The target is a lambda gpK-type virus tail fibre assembly protein from Xenorhabdus: MLHFRKFSRYPPSNEDEKEIEKRYKAIFYRSEDNQDWYACISKFNNDTYKIKYDSNGIIVAISKDASTICPENGSIVEVELLPDNIDTLGNWQYSNGSIKLRNYTQDELIAHAYEHKKKLLSKANAVIMPLEDAVELDISTVQEITELTKWKRYRVLLNRIDCTTAPDIVWPEQPKE

The starting design is a 63-residue minibinder: GSKLKEVYLFILAEELTEEQRKELEEDMAEYGLVSKEEDGIIRLRGKLEEDYKDPPKDWFLNR

The predicted pose of the binder on its target:
Amino acid sequence: MLHFRKFSRYPPSNEDEKEIEKRYKAIFYRSEDNQDWYACISKFNNDTYKIKYDSNGIIVAISKDASTICPENGSIVEVELLPDNIDTLGNWQYSNGSIKLRNYTQDELIAHAYEHKKKLLSKANAVIMPLEDAVELDISTVQEITELTKWKRYRVLLNRIDCTTAPDIVWPEQPKE
Amino acid sequence: GSKLKEVYLFILAEELTEEQRKELEEDMAEYGLVSKEEDGIIRLRGKLEEDYKDPPKDWFLNR
Repeated sequence: MLHFRKFSRYPPSNEDEKEIEKRYKAIFYRSEDNQDWYACISKFNNDTYKIKYDSNGIIVAISKDASTICPENGSIVEVELLPDNIDTLGNWQYSNGSIKLRNYTQDELIAHAYEHKKKLLSKANAVIMPLEDAVELDISTVQEITELTKWKRYRVLLNRIDCTTAPDIVWPEQPKE
Repeated sequence: GSKLKEVYLFILAEELTEEQRKELEEDMAEYGLVSKEEDGIIRLRGKLEEDYKDPPKDWFLNR
């Protein structure tokens, strides 16, 4: 399986390339180990996928036809199989010979934790509301009072969660319904 | 029949002069090449016979 790393634009290296650049504004690309991209295209197997990933390892292009890939500022690796649901929208990375879901930034992890906290609080409020109504109307059962206390304690603990510590959050255990 | 060699070239379209575009169009017609322009880059593609003695200069880049 072929792997060409870190292509960048490269000035013409001989008289023929200089003439083509002058004649058509041709663009040349070379990998960090000096492989010419136009020469690389024919070396790939037709039946494999060619994956372009950027300097952060983020997958930005996938094709079985390498000639459709612009190698600029990226690396090209040949793979036989792709994970289900792979895309080129910034959600997937290539690292250590493997395709994996992208690692999230700290800000993204915090935002995800906050949305999770909001969903849990919304559920807790929905359970608490009818229990509080029963108590307010003086028609609550002992079981309803017990459940209300459990859910209120849970809600207090949820509100105390500091999402800026994501992903190292210990979520309180939800009371059984 | 004959073995065909694929040729590829990326061209910086936004920097082409009118004369260079005309020359490119003439060469494309002469050699049966096709192009697609996207994001300021022209992707030139075609197939030439491998035993062509005097290929156009721009086709050697697919060796």

At the site, the binder's first strand runs along the target, forming backbone hydrogen bonds with target K25 and I27. From this strand, L9 reaches target I20, A26 and Y38, while F10 lies against target Y29, C70 and P71. The binder's first helix meets target R23 and Y24, and its second lies by target I20, F28 and Y38.

All structures and binding effects described here are computed rather than measured. Each variant is made from the best design so far, called the template, and compared with it.

## Variant 1: positions 15 and 43

What happens when the binder takes E to Q at position 15 together with R to L at position 43?

The variant scores far above the starting design and becomes the template. Loop residue 15 rests against target K25 both before and after. On the third strand, R43 only grazes target T68, whereas L43 settles against it, and binder F10 adds a contact with target W37. A compact nonpolar side chain may suit the threonine better than a long charged one, but this comparison cannot separate the two mutations.

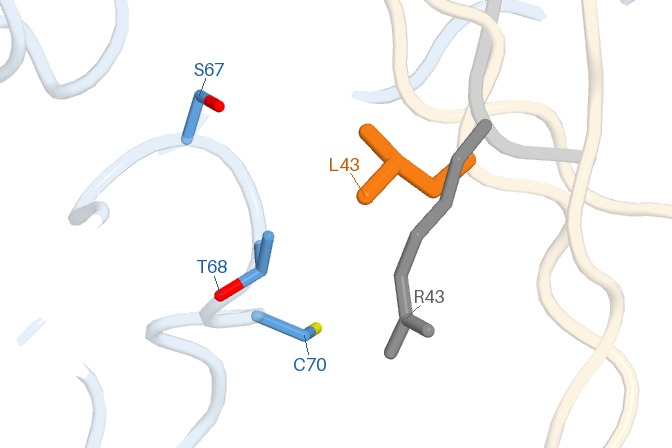
R to L at position 43, with the old side chain in gray, the new one in orange, and target S67, T68 and C70 in blue. Each close-up shows one of several predicted models, with close polar atoms joined by dashes; some don't hold up in repeat predictions, and the text doesn't count them.

## Variant 2: position 24

How does L to F at position 24, in the binder's first helix, affect the complex?

Predicted binding is reduced, so L24 stays. The leucine lies against target Y24, while phenylalanine keeps no lasting contact with the target. Both are hydrophobic, which suggests that the rigid ring has an unsuitable shape for this space.

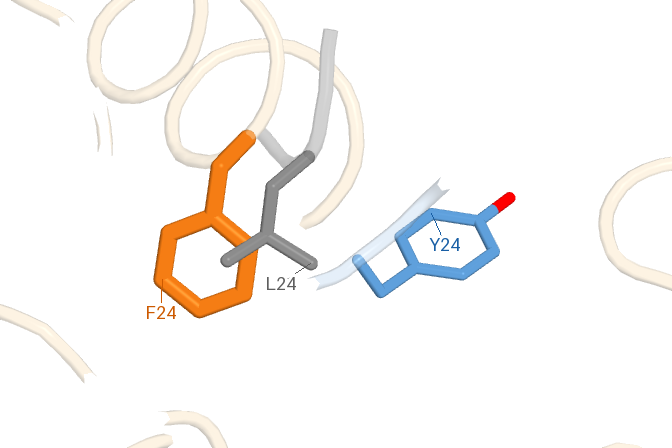
L to F at position 24, beside target Y24.

## Variant 3: position 39

Does D to N at position 39, which removes a charge from a binder loop, make a difference?

Predicted binding is essentially unchanged, and the template keeps D39. Neither residue makes steady contact with the target. A hydrogen bond from binder R45 to target S67 disappears at no evident cost.

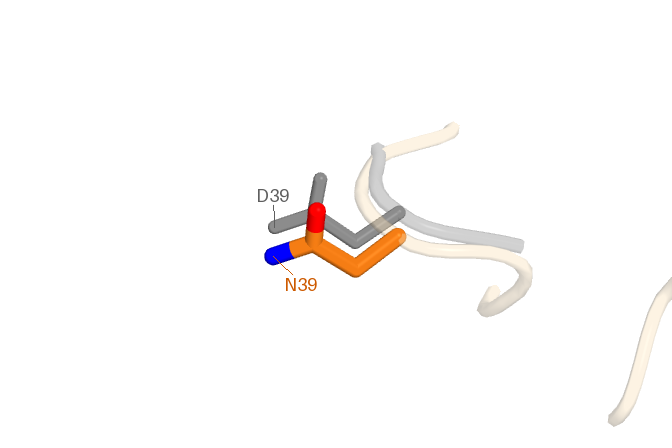
D to N at position 39, with no target residue near enough to draw.

## Variant 4: position 9

What follows from L to V at position 9, on the binder's first strand?

This mutation is predicted to destabilize the complex severely and is dropped. In the template, L9 nestles among target I20, Y24, A26 and Y38. The valine variant cannot be placed reliably on the target, so its contacts are unknown. A shorter side chain probably fails to fill this hydrophobic hollow.

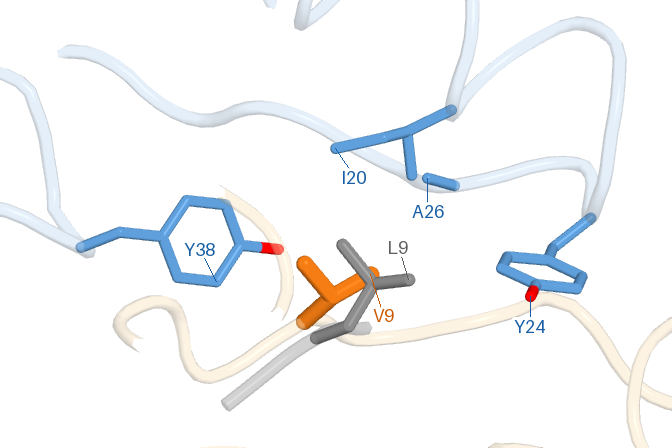
L to V at position 9, among target I20, Y24, A26 and Y38.

## Variant 5: position 8

How does the same strand respond to Y to P at position 8?

The variant scores about level with the template, which keeps Y8. Proline touches target I41 and S67 as tyrosine does. The binder shifts, however, and its F10, R45 and W59 lose contacts with target W37, S67 and I20, respectively. Proline often disrupts strands, and the contacts do not fully explain its tolerance here.

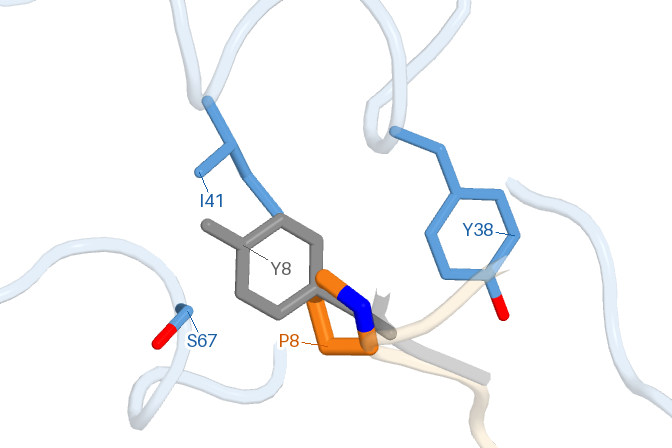
Y to P at position 8, near target Y38, I41 and S67.

## Variant 6: position 23

What is the effect of E to I at position 23, in the binder's first helix?

Predicted binding is improved, and I23 joins the template. Glutamate lies against target R23 and forms a salt bridge with it. Isoleucine gives up the bridge but touches both R23 and Y24 of the target. Binder Q20 and W59 gain contacts with target Y24 and E19, respectively, while binder F10 loses target W37. Covering the arginine's hydrocarbon stem and the neighbouring ring appears to be worth more than the charge pair.

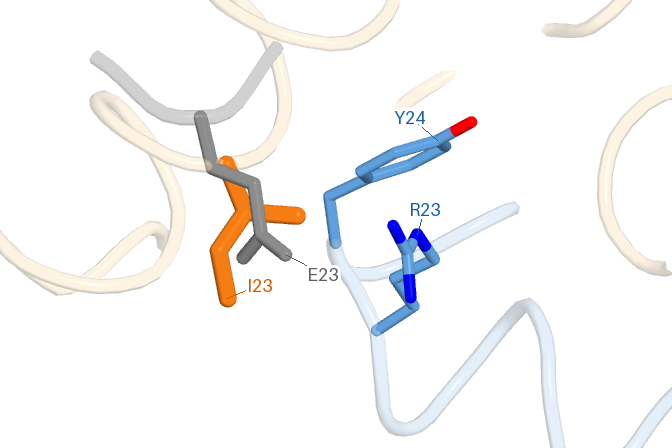
E to I at position 23, next to target R23 and Y24.

## Variant 7: position 15

What does Q to E at position 15, restoring the binder's starting residue, do?

It leaves predicted binding about the same, so Q15 remains. Either side chain leans on target K25, and glutamate makes no salt bridge with it. This indifference points to L43 as the likely source of the gain in variant 1.

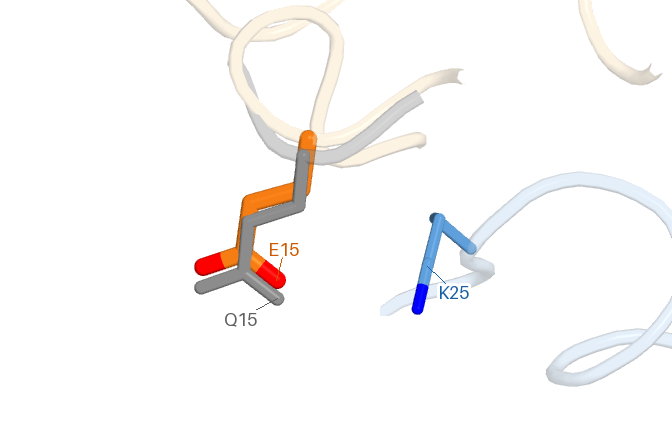
Q to E at position 15, alongside target K25.

## Variant 8: position 41

Where does I to T at position 41, on the binder's third strand, leave the design?

It scores below the template and is set aside. Binder I41 presses against target I27, which threonine hardly reaches, and binder F10 also loses touch with target P71. The smaller, more polar side chain probably leaves this nonpolar patch less well covered.

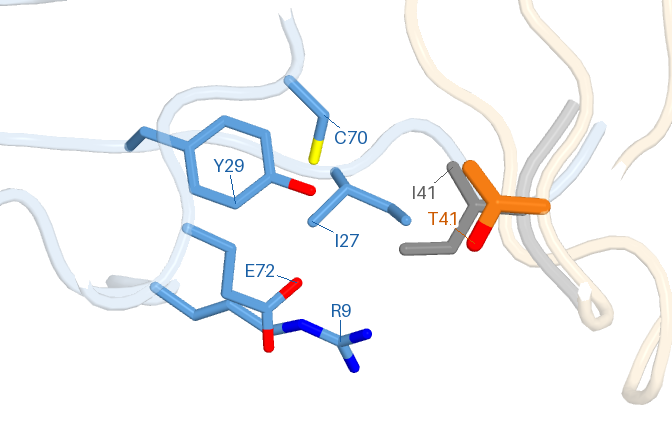
I to T at binder position 41, with target R9, I27, Y29, C70 and E72.

## Variant 9: positions 24 and 45

What comes of pairing L to D at position 24 with R to S at position 45?

Predicted binding is greatly reduced, and neither mutation is kept. In the template, binder L24 contacts target Y24, and R45 on the third strand forms a salt bridge with target D65. No dependable arrangement of the complex emerges for the variant. Placing a charge against the aromatic ring could be costly, as could losing the bridge, but their shares are unknown.

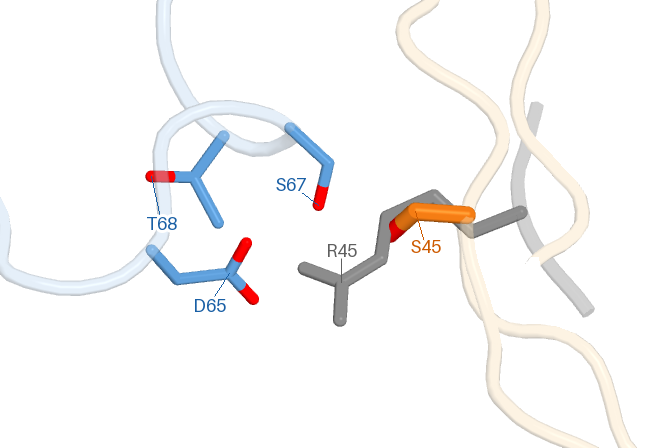
R to S at position 45, near target D65, S67 and T68.

## Variant 10: position 10

Does adding a hydroxyl group, through F to Y at position 10, alter the prediction?

The variant scores roughly even with the template, so F10 stays. Tyrosine keeps the backbone-mediated hydrogen bonds to target I27 and Y38 and most of the ring contacts. It adds hydrogen bonds to target W37 and the backbone of S67 and I69, while binder Y8 picks up target Y38. The new bonds may only repay the cost of taking the hydroxyl out of water.

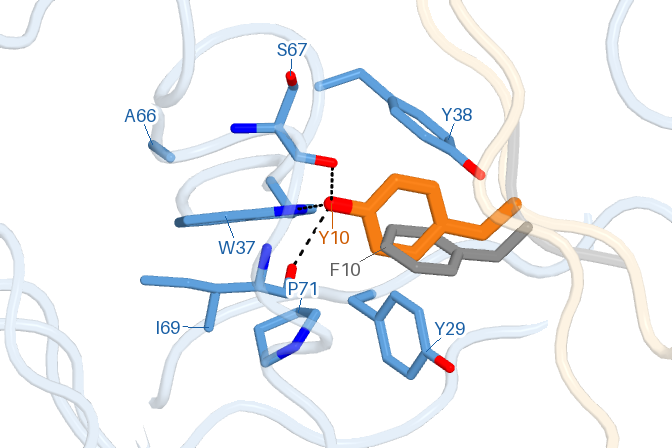
F to Y at position 10, with target residues including Y29, W37, Y38, S67 and I69.

## Variant 11: position 59

How does W to Q at position 59, in the binder's second helix, fare?

The mutation is predicted to destabilize the complex, and W59 is retained. Tryptophan spreads across target D16, E19, I20 and R23 and hydrogen-bonds to E19, whereas glutamine merely brushes I20. Target Y38 gains a contact with binder Y8 but loses one with binder R63. The broad ring likely provides coverage that glutamine cannot match.

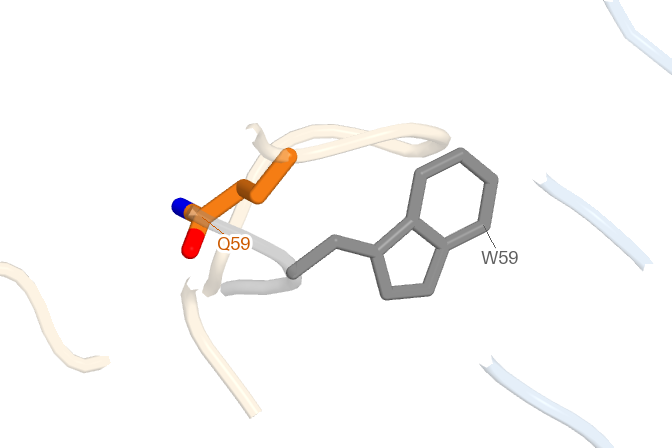
W to Q at position 59, with the old binder overlaid on the new pose and no target residue close enough to draw.

## Variant 12: position 10

What happens with F to W at position 10?

Predicted binding is reduced, and the template keeps F10. Tryptophan preserves the backbone hydrogen bonds and still meets target Y29, Y38, I69, C70 and P71. It no longer packs against target I27, and binder Q20 parts from target Y24. The larger ring may fit less comfortably, though these modest contact changes do not settle the cause.

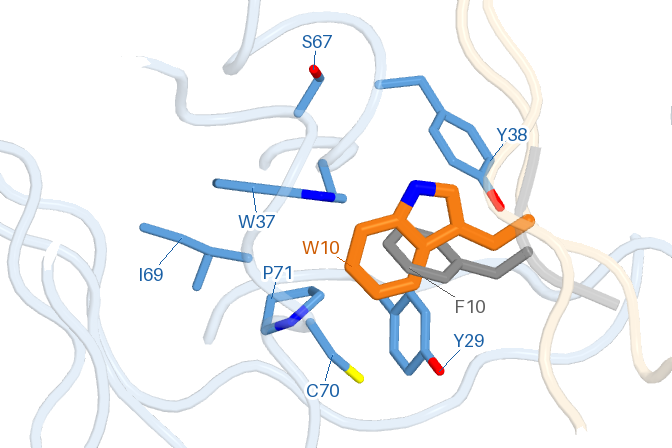
F to W at position 10, amid target residues including Y29, Y38, I69, C70 and P71.

## Variant 13: positions 10 and 27

How do F to M at position 10 and D to K at position 27 act together?

The pair scores below the template and is not carried forward. Methionine keeps the backbone bonds, gaining packing with target W37 but losing it with I27 and I69. In the first helix, D27 forms a salt bridge with target R23 and a hydrogen bond with target Y24, whereas K27 holds no steady contact. Among other changes, binder L9 loses target Y24 and Y38, and binder K36 reaches target T68. Repulsion between K27 and target R23 is a plausible cause, but so is losing the ring at position 10.

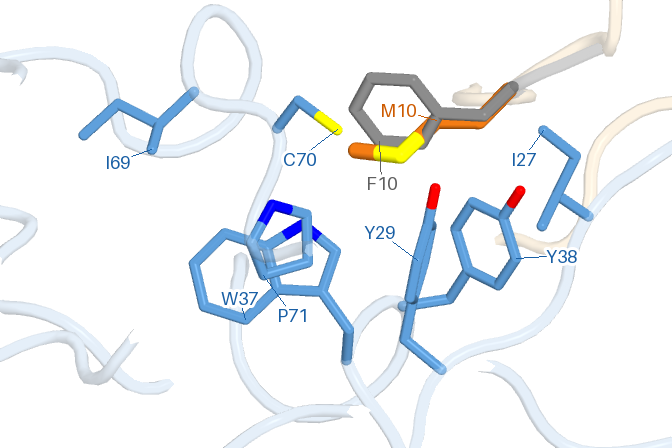
F to M at position 10, with target residues including I27, Y29, W37, Y38 and I69.

## Variant 14: position 12

What does L to D at position 12, on the binder's first strand, bring?

It is predicted to stabilize the complex, and this variant becomes the template. Like leucine, aspartate pairs with the backbone of target K25 and touches target I27, but it also forms a salt bridge with target R9. Binder F10 stops packing against target I27. The gain probably comes from adding a charge pair while preserving the strand pairing.

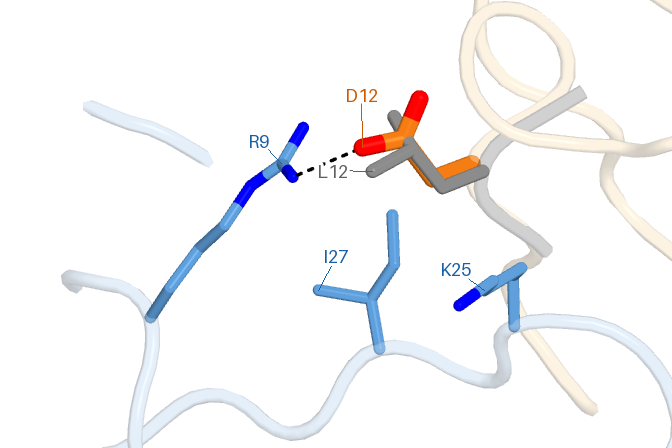
L to D at position 12, beside target R9, K25 and I27.

## Variant 15: positions 12 and 16

What results from D to Q at position 12 combined with L to K at position 16?

Predicted binding is reduced, so the template stands. Glutamine replaces the salt bridge to target R9 with a hydrogen bond. In the loop, L16 touches target Y24 and K25, but lysine keeps only K25. Binder Q20 and L43 also lose target Y24 and T68, respectively. Either the lost charge pair or the thinner nonpolar cover could be responsible.

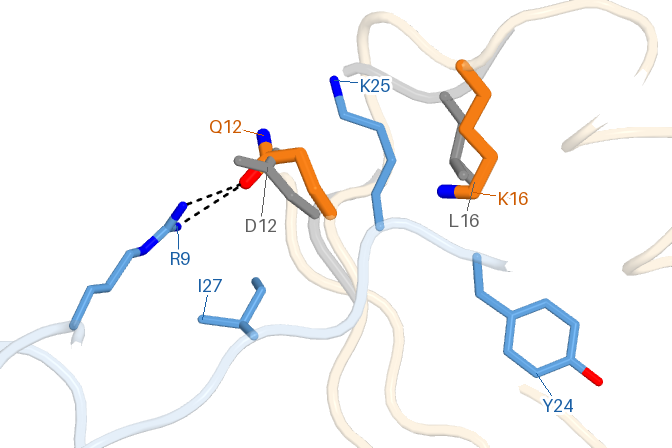
D to Q at position 12 and L to K at position 16, with target R9, Y24, K25 and I27.

## Variant 16: position 16

How does L to M at position 16 compare?

Predicted binding is about unchanged, and L16 stays. Methionine touches target Y24 and K25 just as leucine does, suggesting that a similarly sized nonpolar side chain can serve. Binder R63 stops packing against target E17 without apparent penalty.

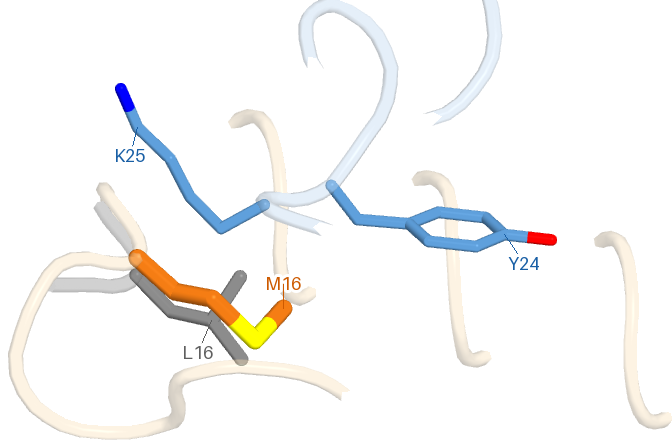
L to M at position 16, next to target Y24 and K25.

## What this target wants from a binder

The best design overall is variant 14: GSKLKEVYLFIDAEQLTEEQRKILEEDMAEYGLVSKEEDGIILLRGKLEEDYKDPPKDWFLNR

It scores far above the start and carries L to D at position 12, E to Q at position 15, E to I at position 23 and R to L at position 43. Its interface is predicted with confidence.

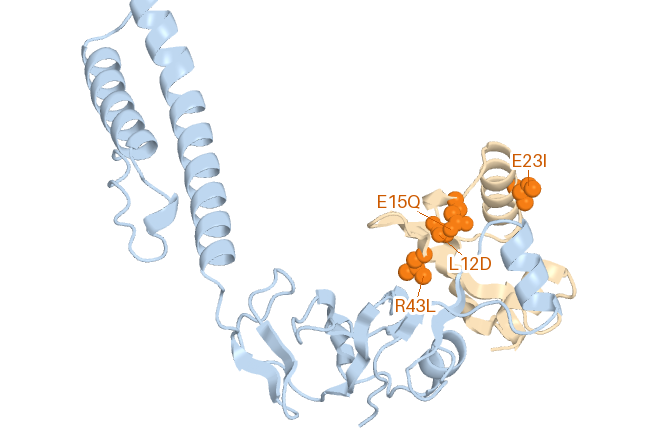
The whole final complex, with the target in pale blue, the binder in pale orange and side chains that differ from the start as orange spheres.

The predictions favor a binder strand paired with the backbone of target K25 and I27. It carries leucine at position 9, phenylalanine or tyrosine at 10, and aspartate at 12 facing target R9.

Around that strand, they favor nonpolar side chains of suitable shape. Binder I23, L24 and either leucine or methionine at 16 surround target Y24. Binder I41 covers target I27, L43 meets target T68, and W59 lies across the target helix bearing I20. The best design also pairs binder D27 with target R23 and binder R45 with target D65, although neither position is varied alone. Positions 8, 15 and 39 tolerate the mutations tried.

The predictions argue against smaller side chains at 9, 41 and 59, and against the bulkier tryptophan at 10 or phenylalanine at 24. Lysine at 16 or 27 and aspartate at 24 are also suspect, though that evidence comes only from paired mutations.